Reshaping a nanobody against a phage tail protein

The starting design is a 113-residue nanobody, or single antibody domain, set against a phage tail protein from Burkholderiales. The target sequence may be only one domain of that protein.

Target: MAFNLTPTETFKETVTVNVKQANGGWKQDSYIGEFKRASEEERKALAALSDVDLVRDRLVGWSMKDDNKNDVPFTPENLDALCSFTAAVRETAVTFWQANLGAKQKN

Starting nanobody: QVQLVESGGGLVQPGRSLRLSCAASGYGLGRYSKAWYRQAPGKQRELVASILINGVPFYADSVKGRFTISRDNGKNTVYLQMNSLKPEDTAVYYCNVGNELYWGQGTQVTVSS

Predicted starting complex, target first:
């Protein structure tokens, strides 16, 4: 049994967002986000940020496809679009904290 | 378009000081944290200091007490004050905005007798 005291600087996790549709139904959208790991020293200051400010600080890349299966590149414009989508921002922030804290609970 | 231009590097003797500047161009950059990284020959790039959007700074253990990160939002500029420089601080220093989203070209700092 081993314990690595120097974990990777980043980690990847799937972000899943339930999106309310115009017809009243739900659609599940997902992408794989790459996040900068937060140290214990950083934790309190990061927790004081809004979800949007946290996402802009910790999300450093993604693997994301649109409904036509085309890649959606990680760009400032696309990050702004993600950050204007309330449910996406909230789920991204929640996903970051769950993964950073080692909480592997899946719904 | 976003451009980051570092300046202030150079050759100095141990114990001396340098101040690095990173001037950023492009709007919307005030929404991002800013950081300094460094890379010595043959080594991996490492975080030196960062400053969150709310102004809270963080430092690598190797530079705590010697280096200070600061910013001037009015000039869209981030600084690294490097005091008590050691040969181990020799590296190319890179400005970073947006937690790896934007990178500068780097400025060389050499600390040698």
């Amino acid at each position: 049994m081993a314990f690595n005291l120097t974990p990777t600087e980043t980690f990847k996790e799937t972000v899943t967002v339930n999106v309310k549709q115009a017809n009243g139904g739900w659609k599940q959208d997902s992408y794989i986000g790459e996040f900068k790991r937060a140290s214990e020293e950083e934790r309190k200051a990061l927790a004081a940020l809004s979800d949007v400010d946290l996402v802009r600080d910790r999300l450093v890349g993604w693997s994301m496809k649109d409904d036509n299966k085309n890649d959606v590149p990680f760009t400032p414009e696309n990050l702004d679009a993600l950050c204007s989508f309330t449910a996406a921002v909230r789920e991204t922030a929640v996903t970051f904290w769950q993964a950073n804290l080692g909480a592997k609970q899946k719904n | 378009q976003v451009q980051l231009v570092e300046s202030g590097g150079g050759l100095v003797q141990p114990g001396r000081s340098l101040r690095l500047s990173c001037a950023a161009s492009g709007y919307g950059l005030g929404r991002y944290s800013k950081a300094w990284y460094r890379q010595a020959p043959g080594k991996q790039r490492e975080l030196v200091a960062s400053i969150l959007i709310n102004g809270v700074p963080f430092y690598a253990d190797s530079v705590k007490g010697r280096f200070t990160i600061s910013r001037d939002n009015g000039k869209n500029t981030v600084y690294l004050q490097m005091n008590s420089l050691k040969p181990e601080d020799t590296a190319v220093y890179y400005c970073n905005v947006g937690n790896e989203l934007y990178w500068g070209q780097g400025t060389q700092v050499t600390v040698s007798s």

Residues are numbered sequentially along each chain, not by an antibody scheme. Binding is judged here from how the interface rates in predicted structures, so both structures and outcomes are computed, not measured.

The nanobody uses all three of its binding loops. In CDR1, R31 forms a salt bridge with target D80, while Y32 and S33 hydrogen bond to target R56 and D57, respectively. CDR2 lies along a helical surface, with L52, I53, N54, V56 and F58 covering target E41, E42, A45, L46, L49 and D53. In CDR3, N99 meets target K36, D57 and V60, while L101 and Y102 rest on target F74 and P76. The framework adds a hydrogen bond from Y37 to target K36 and a salt bridge from K64 to target E41.

Each trial makes a replacement in the nanobody and is compared with the template, meaning the best design so far.

What does an acidic side chain do at position 58 of CDR2? F58D gives weaker predicted binding. In the template, the phenylalanine ring lies against target E41, E42 and A45. The variant has no reliable placement on the target, so its contacts cannot be read. Aspartate probably suits the site poorly because it removes a broad nonpolar surface and brings a negative charge toward the glutamates. F58 stays.

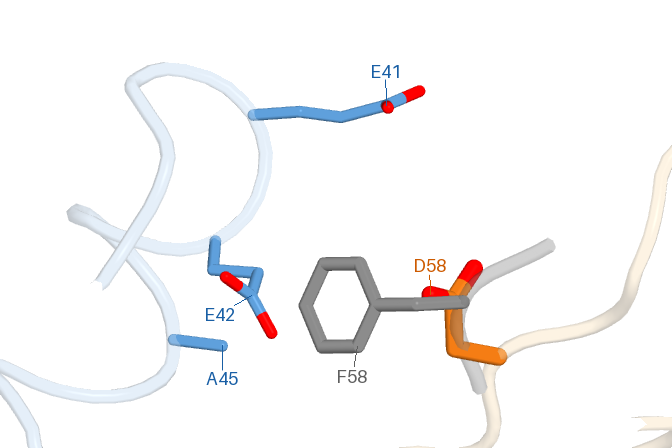
F58D beside target E41, E42 and A45, with the old side chain in gray, the new one in orange and the target's residues in blue. Dashes in these pictures mark polar contacts in a single prediction; the text counts only contacts that most of the models share.

How does lysine compare with tyrosine at position 102 of CDR3? Y102K is a poorer predicted binder than the template. The tyrosine rests on target P76, and aromatic rings often pair well with the ring of proline. With lysine, the model cannot settle on a convincing complex. A flexible, charged chain may be a poor substitute for that flat face.

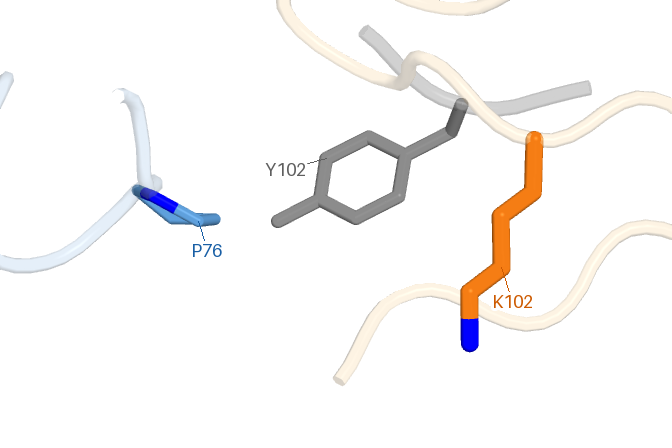
Y102K near target P76, with the variant laid onto the earlier design's pose.

What happens with proline at position 33 of CDR1? S33P leaves predicted binding about the same. Serine hydrogen bonds to target D57, whereas proline has no donor and simply sits against that residue. The close fit may compensate for the missing bond, or the bond may contribute little to begin with. The template keeps its serine.

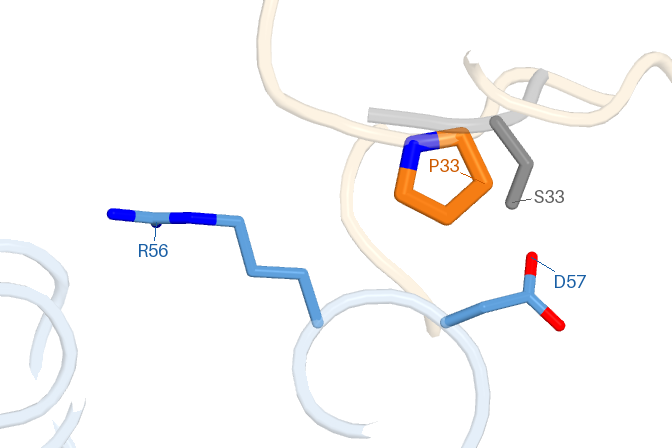
S33P with target R56 and D57.

What about an aromatic ring at position 53 of CDR2? With I53Y, predicted binding is weaker. The template's isoleucine leans on D53 in a target helix, near target L49. Tyrosine is much longer and could be hard to accommodate there, although the variant's pose is too uncertain to show a clash. The replacement is dropped.

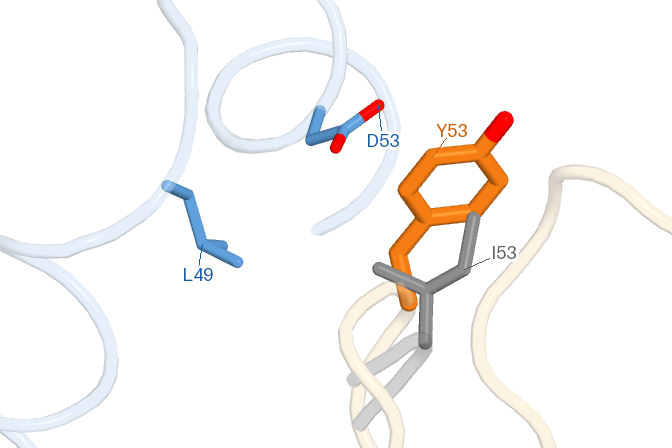
I53Y with target L49 and D53.

Back at position 102, how does a small, neutral side chain fare? Y102N makes a poorer predicted binder. Asparagine is polar and offers little surface to cover target P76 as tyrosine does, and again no dependable pose emerges. Since both a charged and an uncharged replacement fall short, the loss of the ring is the simplest shared explanation. Y102 remains.

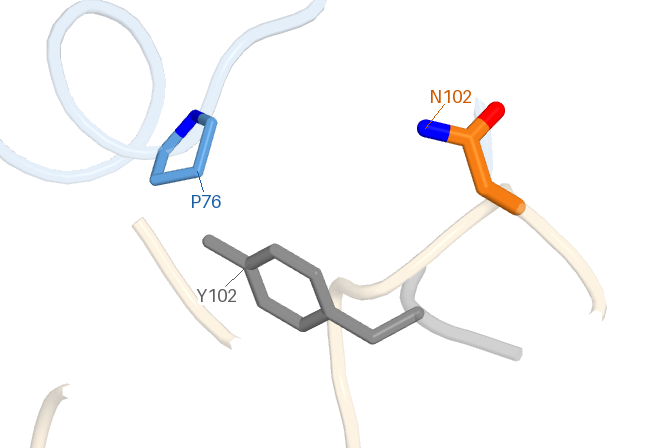
Y102N near target P76, shown with the variant superimposed on the earlier design's pose.

What if position 53 keeps its size and changes only its shape? Predicted binding is weaker with I53L. Leucine has the same atoms as isoleucine, but it branches one carbon farther from the backbone. The isoleucine touches target D53, while the leucine variant cannot be placed with confidence. This suggests that being hydrophobic is not enough here, and that the location of the bulk matters. The template is unchanged.

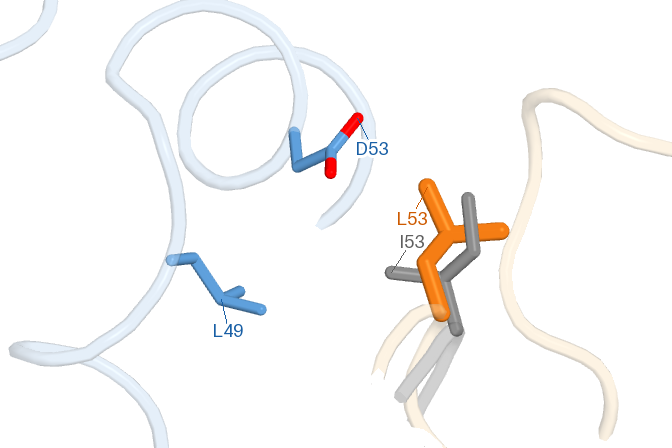
I53L with target L49 and D53.

And how does valine do in the same place? I53V gives stronger predicted binding and becomes the template. Valine lies against target D53 just as isoleucine does, keeping the branch next to the backbone with one carbon fewer. Elsewhere, the nanobody's N99 loses touch with target V60, and its L101 with target F74, so the contacts do not account for the gain. Taken with the tyrosine and leucine results, it points to a tight spot that prefers a short, branched side chain.

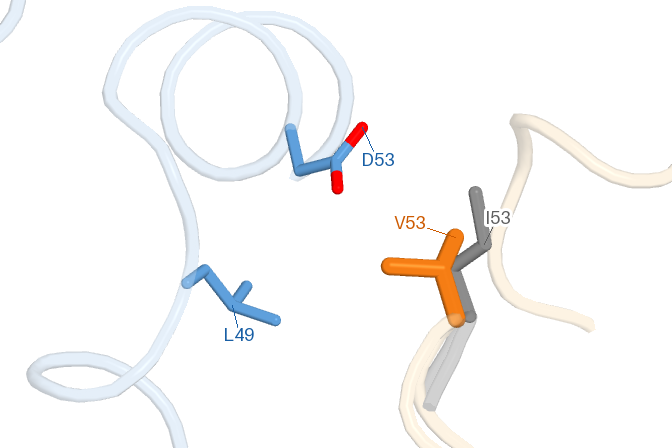
I53V with target L49 and D53.

What follows from exchanging the arginine of CDR1 for phenylalanine? R31F is a far poorer predicted binder. R31 has mixed surroundings: it lies against target R56, close to a like charge, while forming a salt bridge with target D80. Phenylalanine removes any repulsion but also the salt bridge, and the variant finds no trustworthy pose. The pairing with D80 appears to be worth more than the nearby positive charge costs, and R31 is kept.

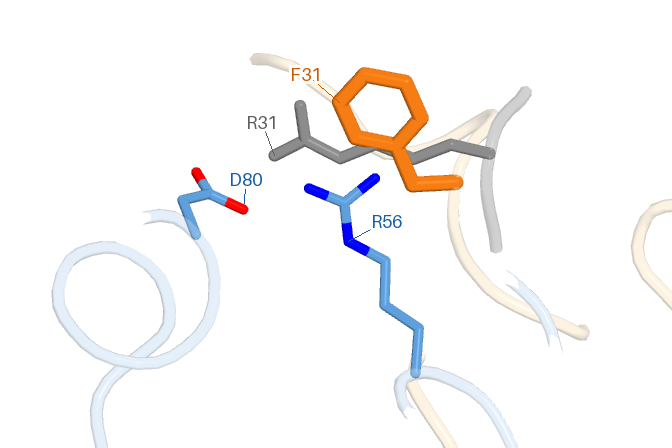
R31F with target R56 and D80.

How does histidine behave at that position? R31H also leads to weaker predicted binding. In place of arginine's packing on target R56 and its bridge to target D80, histidine only grazes target D53 and R56. It is shorter than arginine and mostly uncharged at neutral pH, so it probably has neither the reach nor the charge to engage D80. The template again keeps R31.

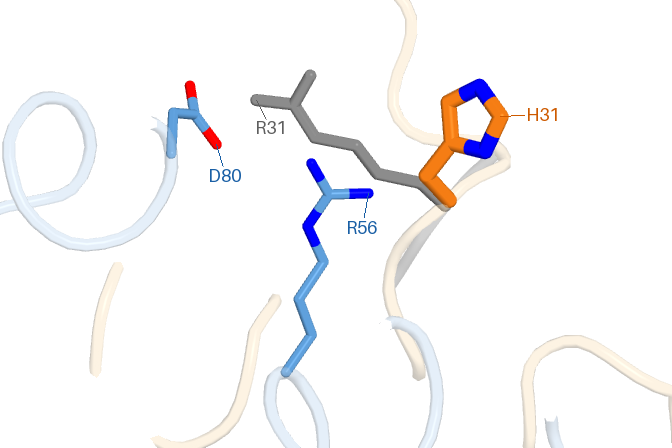
R31H with target R56 and D80.

What does an amide do in place of the hydroxyl at position 33? S33N is a better predicted binder and is carried forward alongside V53. Asparagine hydrogen bonds to target D57, as serine does, and also packs against it, as proline does. Providing both at once is a plausible reason for the gain. CDR3 shares in the change, with N99 back in contact with target V60 and L101 with target F74, so the benefit may extend beyond CDR1.

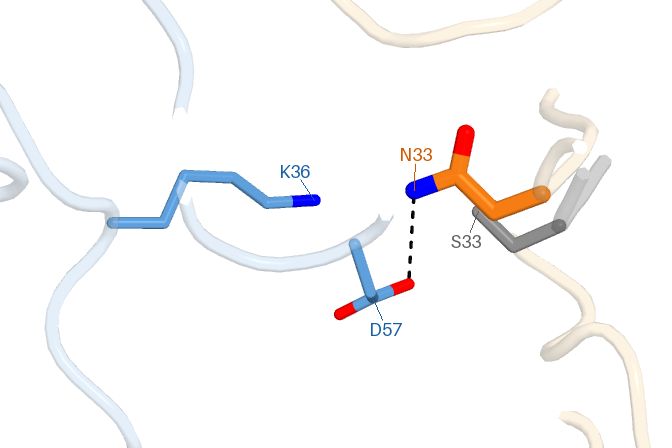
S33N with target K36 and D57.

What is the effect of tryptophan at position 100 of CDR3? Predicted binding comes out weaker for E100W. The template's glutamate only brushes target V60, whereas tryptophan spreads across target E9, T10, K36 and V60. The contacts do not explain the decline. Removing a negative charge near target K36 could play a part, but the safer lesson is that touching more of the target does not guarantee a better prediction. E100 stays.

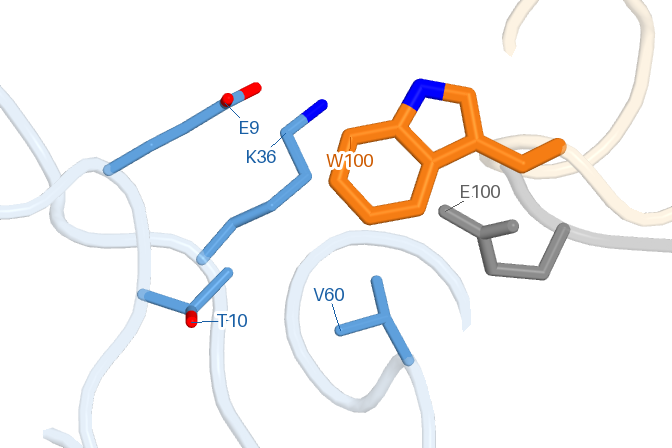
E100W with target E9, T10, K36 and V60.

How does phenylalanine compare with leucine at position 52 of CDR2? L52F makes predicted binding much weaker. Leucine sits on the nonpolar pair of target A45 and L46. Phenylalanine keeps those partners and reaches target D57 too, but the nanobody's F58 comes away from target A45, and its D61 ends up near the like-charged target E41. The larger ring seems to shift the way this side of the nanobody seats on the helix. The template retains L52.

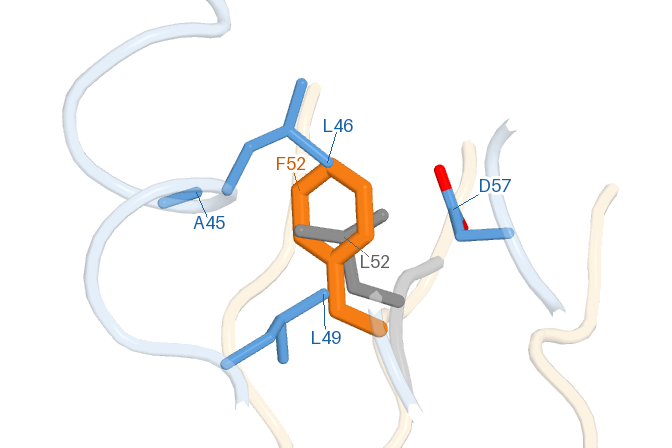
L52F with target A45, L46, L49 and D57.

With N33 now in place, what happens when position 53 returns to isoleucine? V53I is a much poorer predicted binder than the template. Both side chains rest on target D53, so the contacts offer no explanation for such a large difference. The direction does agree with the earlier comparison: valine is preferred whether position 33 holds serine or asparagine. That supports the idea of limited room, and V53 is kept.

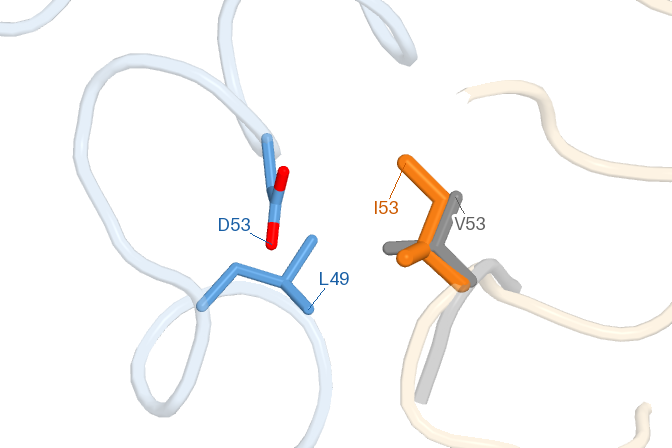
V53I with target L49 and D53.

What does asparagine do at position 32 of CDR1? With Y32N, predicted binding is far weaker. Although Y32 hydrogen bonds to target R56 in the starting design, in the current template it has only glancing contact with target R56, P76 and D80. Asparagine merely skims R56. Around it, the nanobody's R31 stops packing on target R56 and N99 stops packing on target K36, while L101 picks up target T75. The tyrosine may therefore help to hold CDR1 and CDR3 in position, despite touching the target so lightly. It stays in the template.

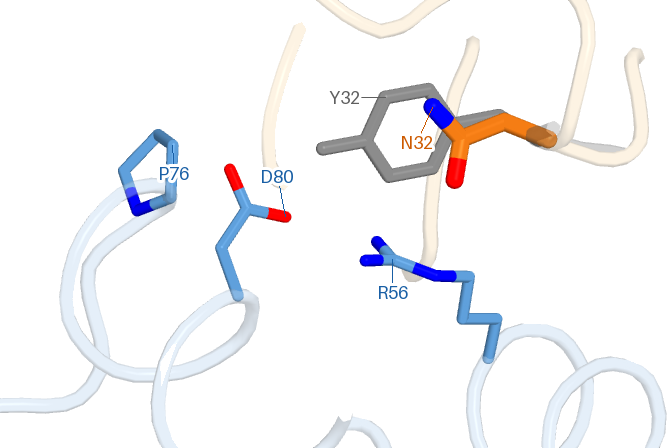
Y32N with target R56, P76 and D80.

What if position 33 takes a nonpolar side chain of roughly asparagine's size? N33L yields a far poorer predicted binder. Asparagine bonds to and lies against target D57, but leucine makes no consistent contact with the target. The nanobody's N99 also loses its hydrogen bond and packing with target K36, and its bond to the backbone of target D57. Since the compact proline is tolerated in an earlier template, a missing donor is unlikely to be the whole story. More probably, leucine's nonpolar bulk disturbs a polar cluster shared with CDR3. N33 remains.

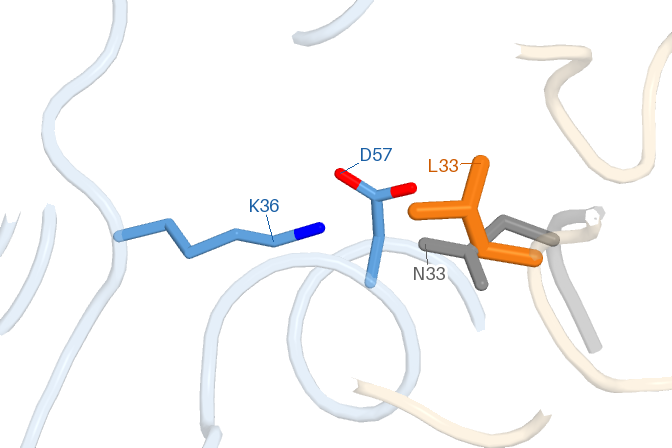
N33L with target K36 and D57.

How does an aromatic ring fare at position 101 of CDR3? L101F produces stronger predicted binding and becomes the template. Leucine touches target F74 and P76, and phenylalanine keeps both while extending to target T75 and L79. This patch, where a target loop runs into a helix, is largely nonpolar. It appears to have room for a broad ring, which can cover more of it than leucine does.

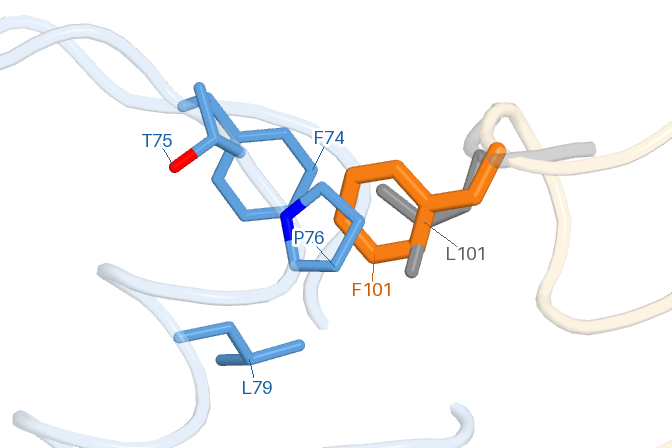
L101F with target F74, T75, P76 and L79.

The best design overall carries S33N/I53V/L101F. It is a far better predicted binder than the starting nanobody, and its interface is modelled with confidence.

Final nanobody: QVQLVESGGGLVQPGRSLRLSCAASGYGLGRYNKAWYRQAPGKQRELVASILVNGVPFYADSVKGRFTISRDNGKNTVYLQMNSLKPEDTAVYYCNVGNEFYWGQGTQVTVSS

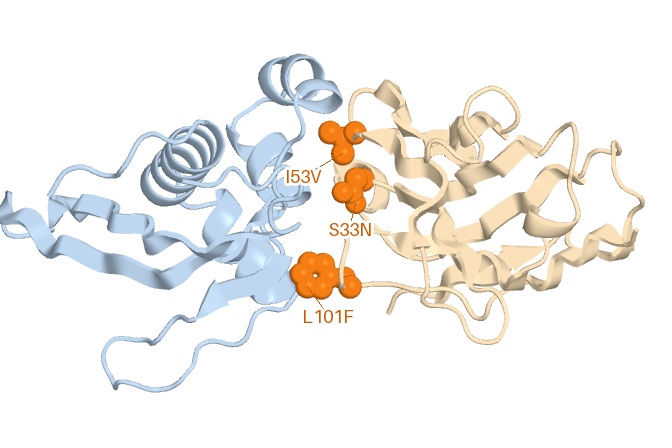
The whole final complex, with the target in pale blue, the nanobody in pale orange and the side chains that differ from the start as orange spheres.

On the polar part of this target, the predictions favor a long, positive side chain at nanobody position 31 to reach target D80, and asparagine at 33 to bond with and fit against target D57. Tyrosine at 32 is worth keeping, apparently as a support for the loops. In the final model, the nanobody's N99 also hydrogen bonds to target K36 and to the backbone of target R56 and D57, and its K64 pairs with target E41, though neither position is tested by a replacement.

Along the helical surface, the predictions favor closely matched sizes in CDR2: leucine at 52 on target A45 and L46, valine at 53 against target D53, and phenylalanine at 58 over target E41, E42 and A45. In CDR3, they favor aromatic rings at 101 and 102 on the patch around target F74, P76 and L79. They argue against extra bulk at 52 and 53, tryptophan at 100, leucine at 33, an acid at 58, and giving up either the arginine at 31 or the rings at 32 and 102.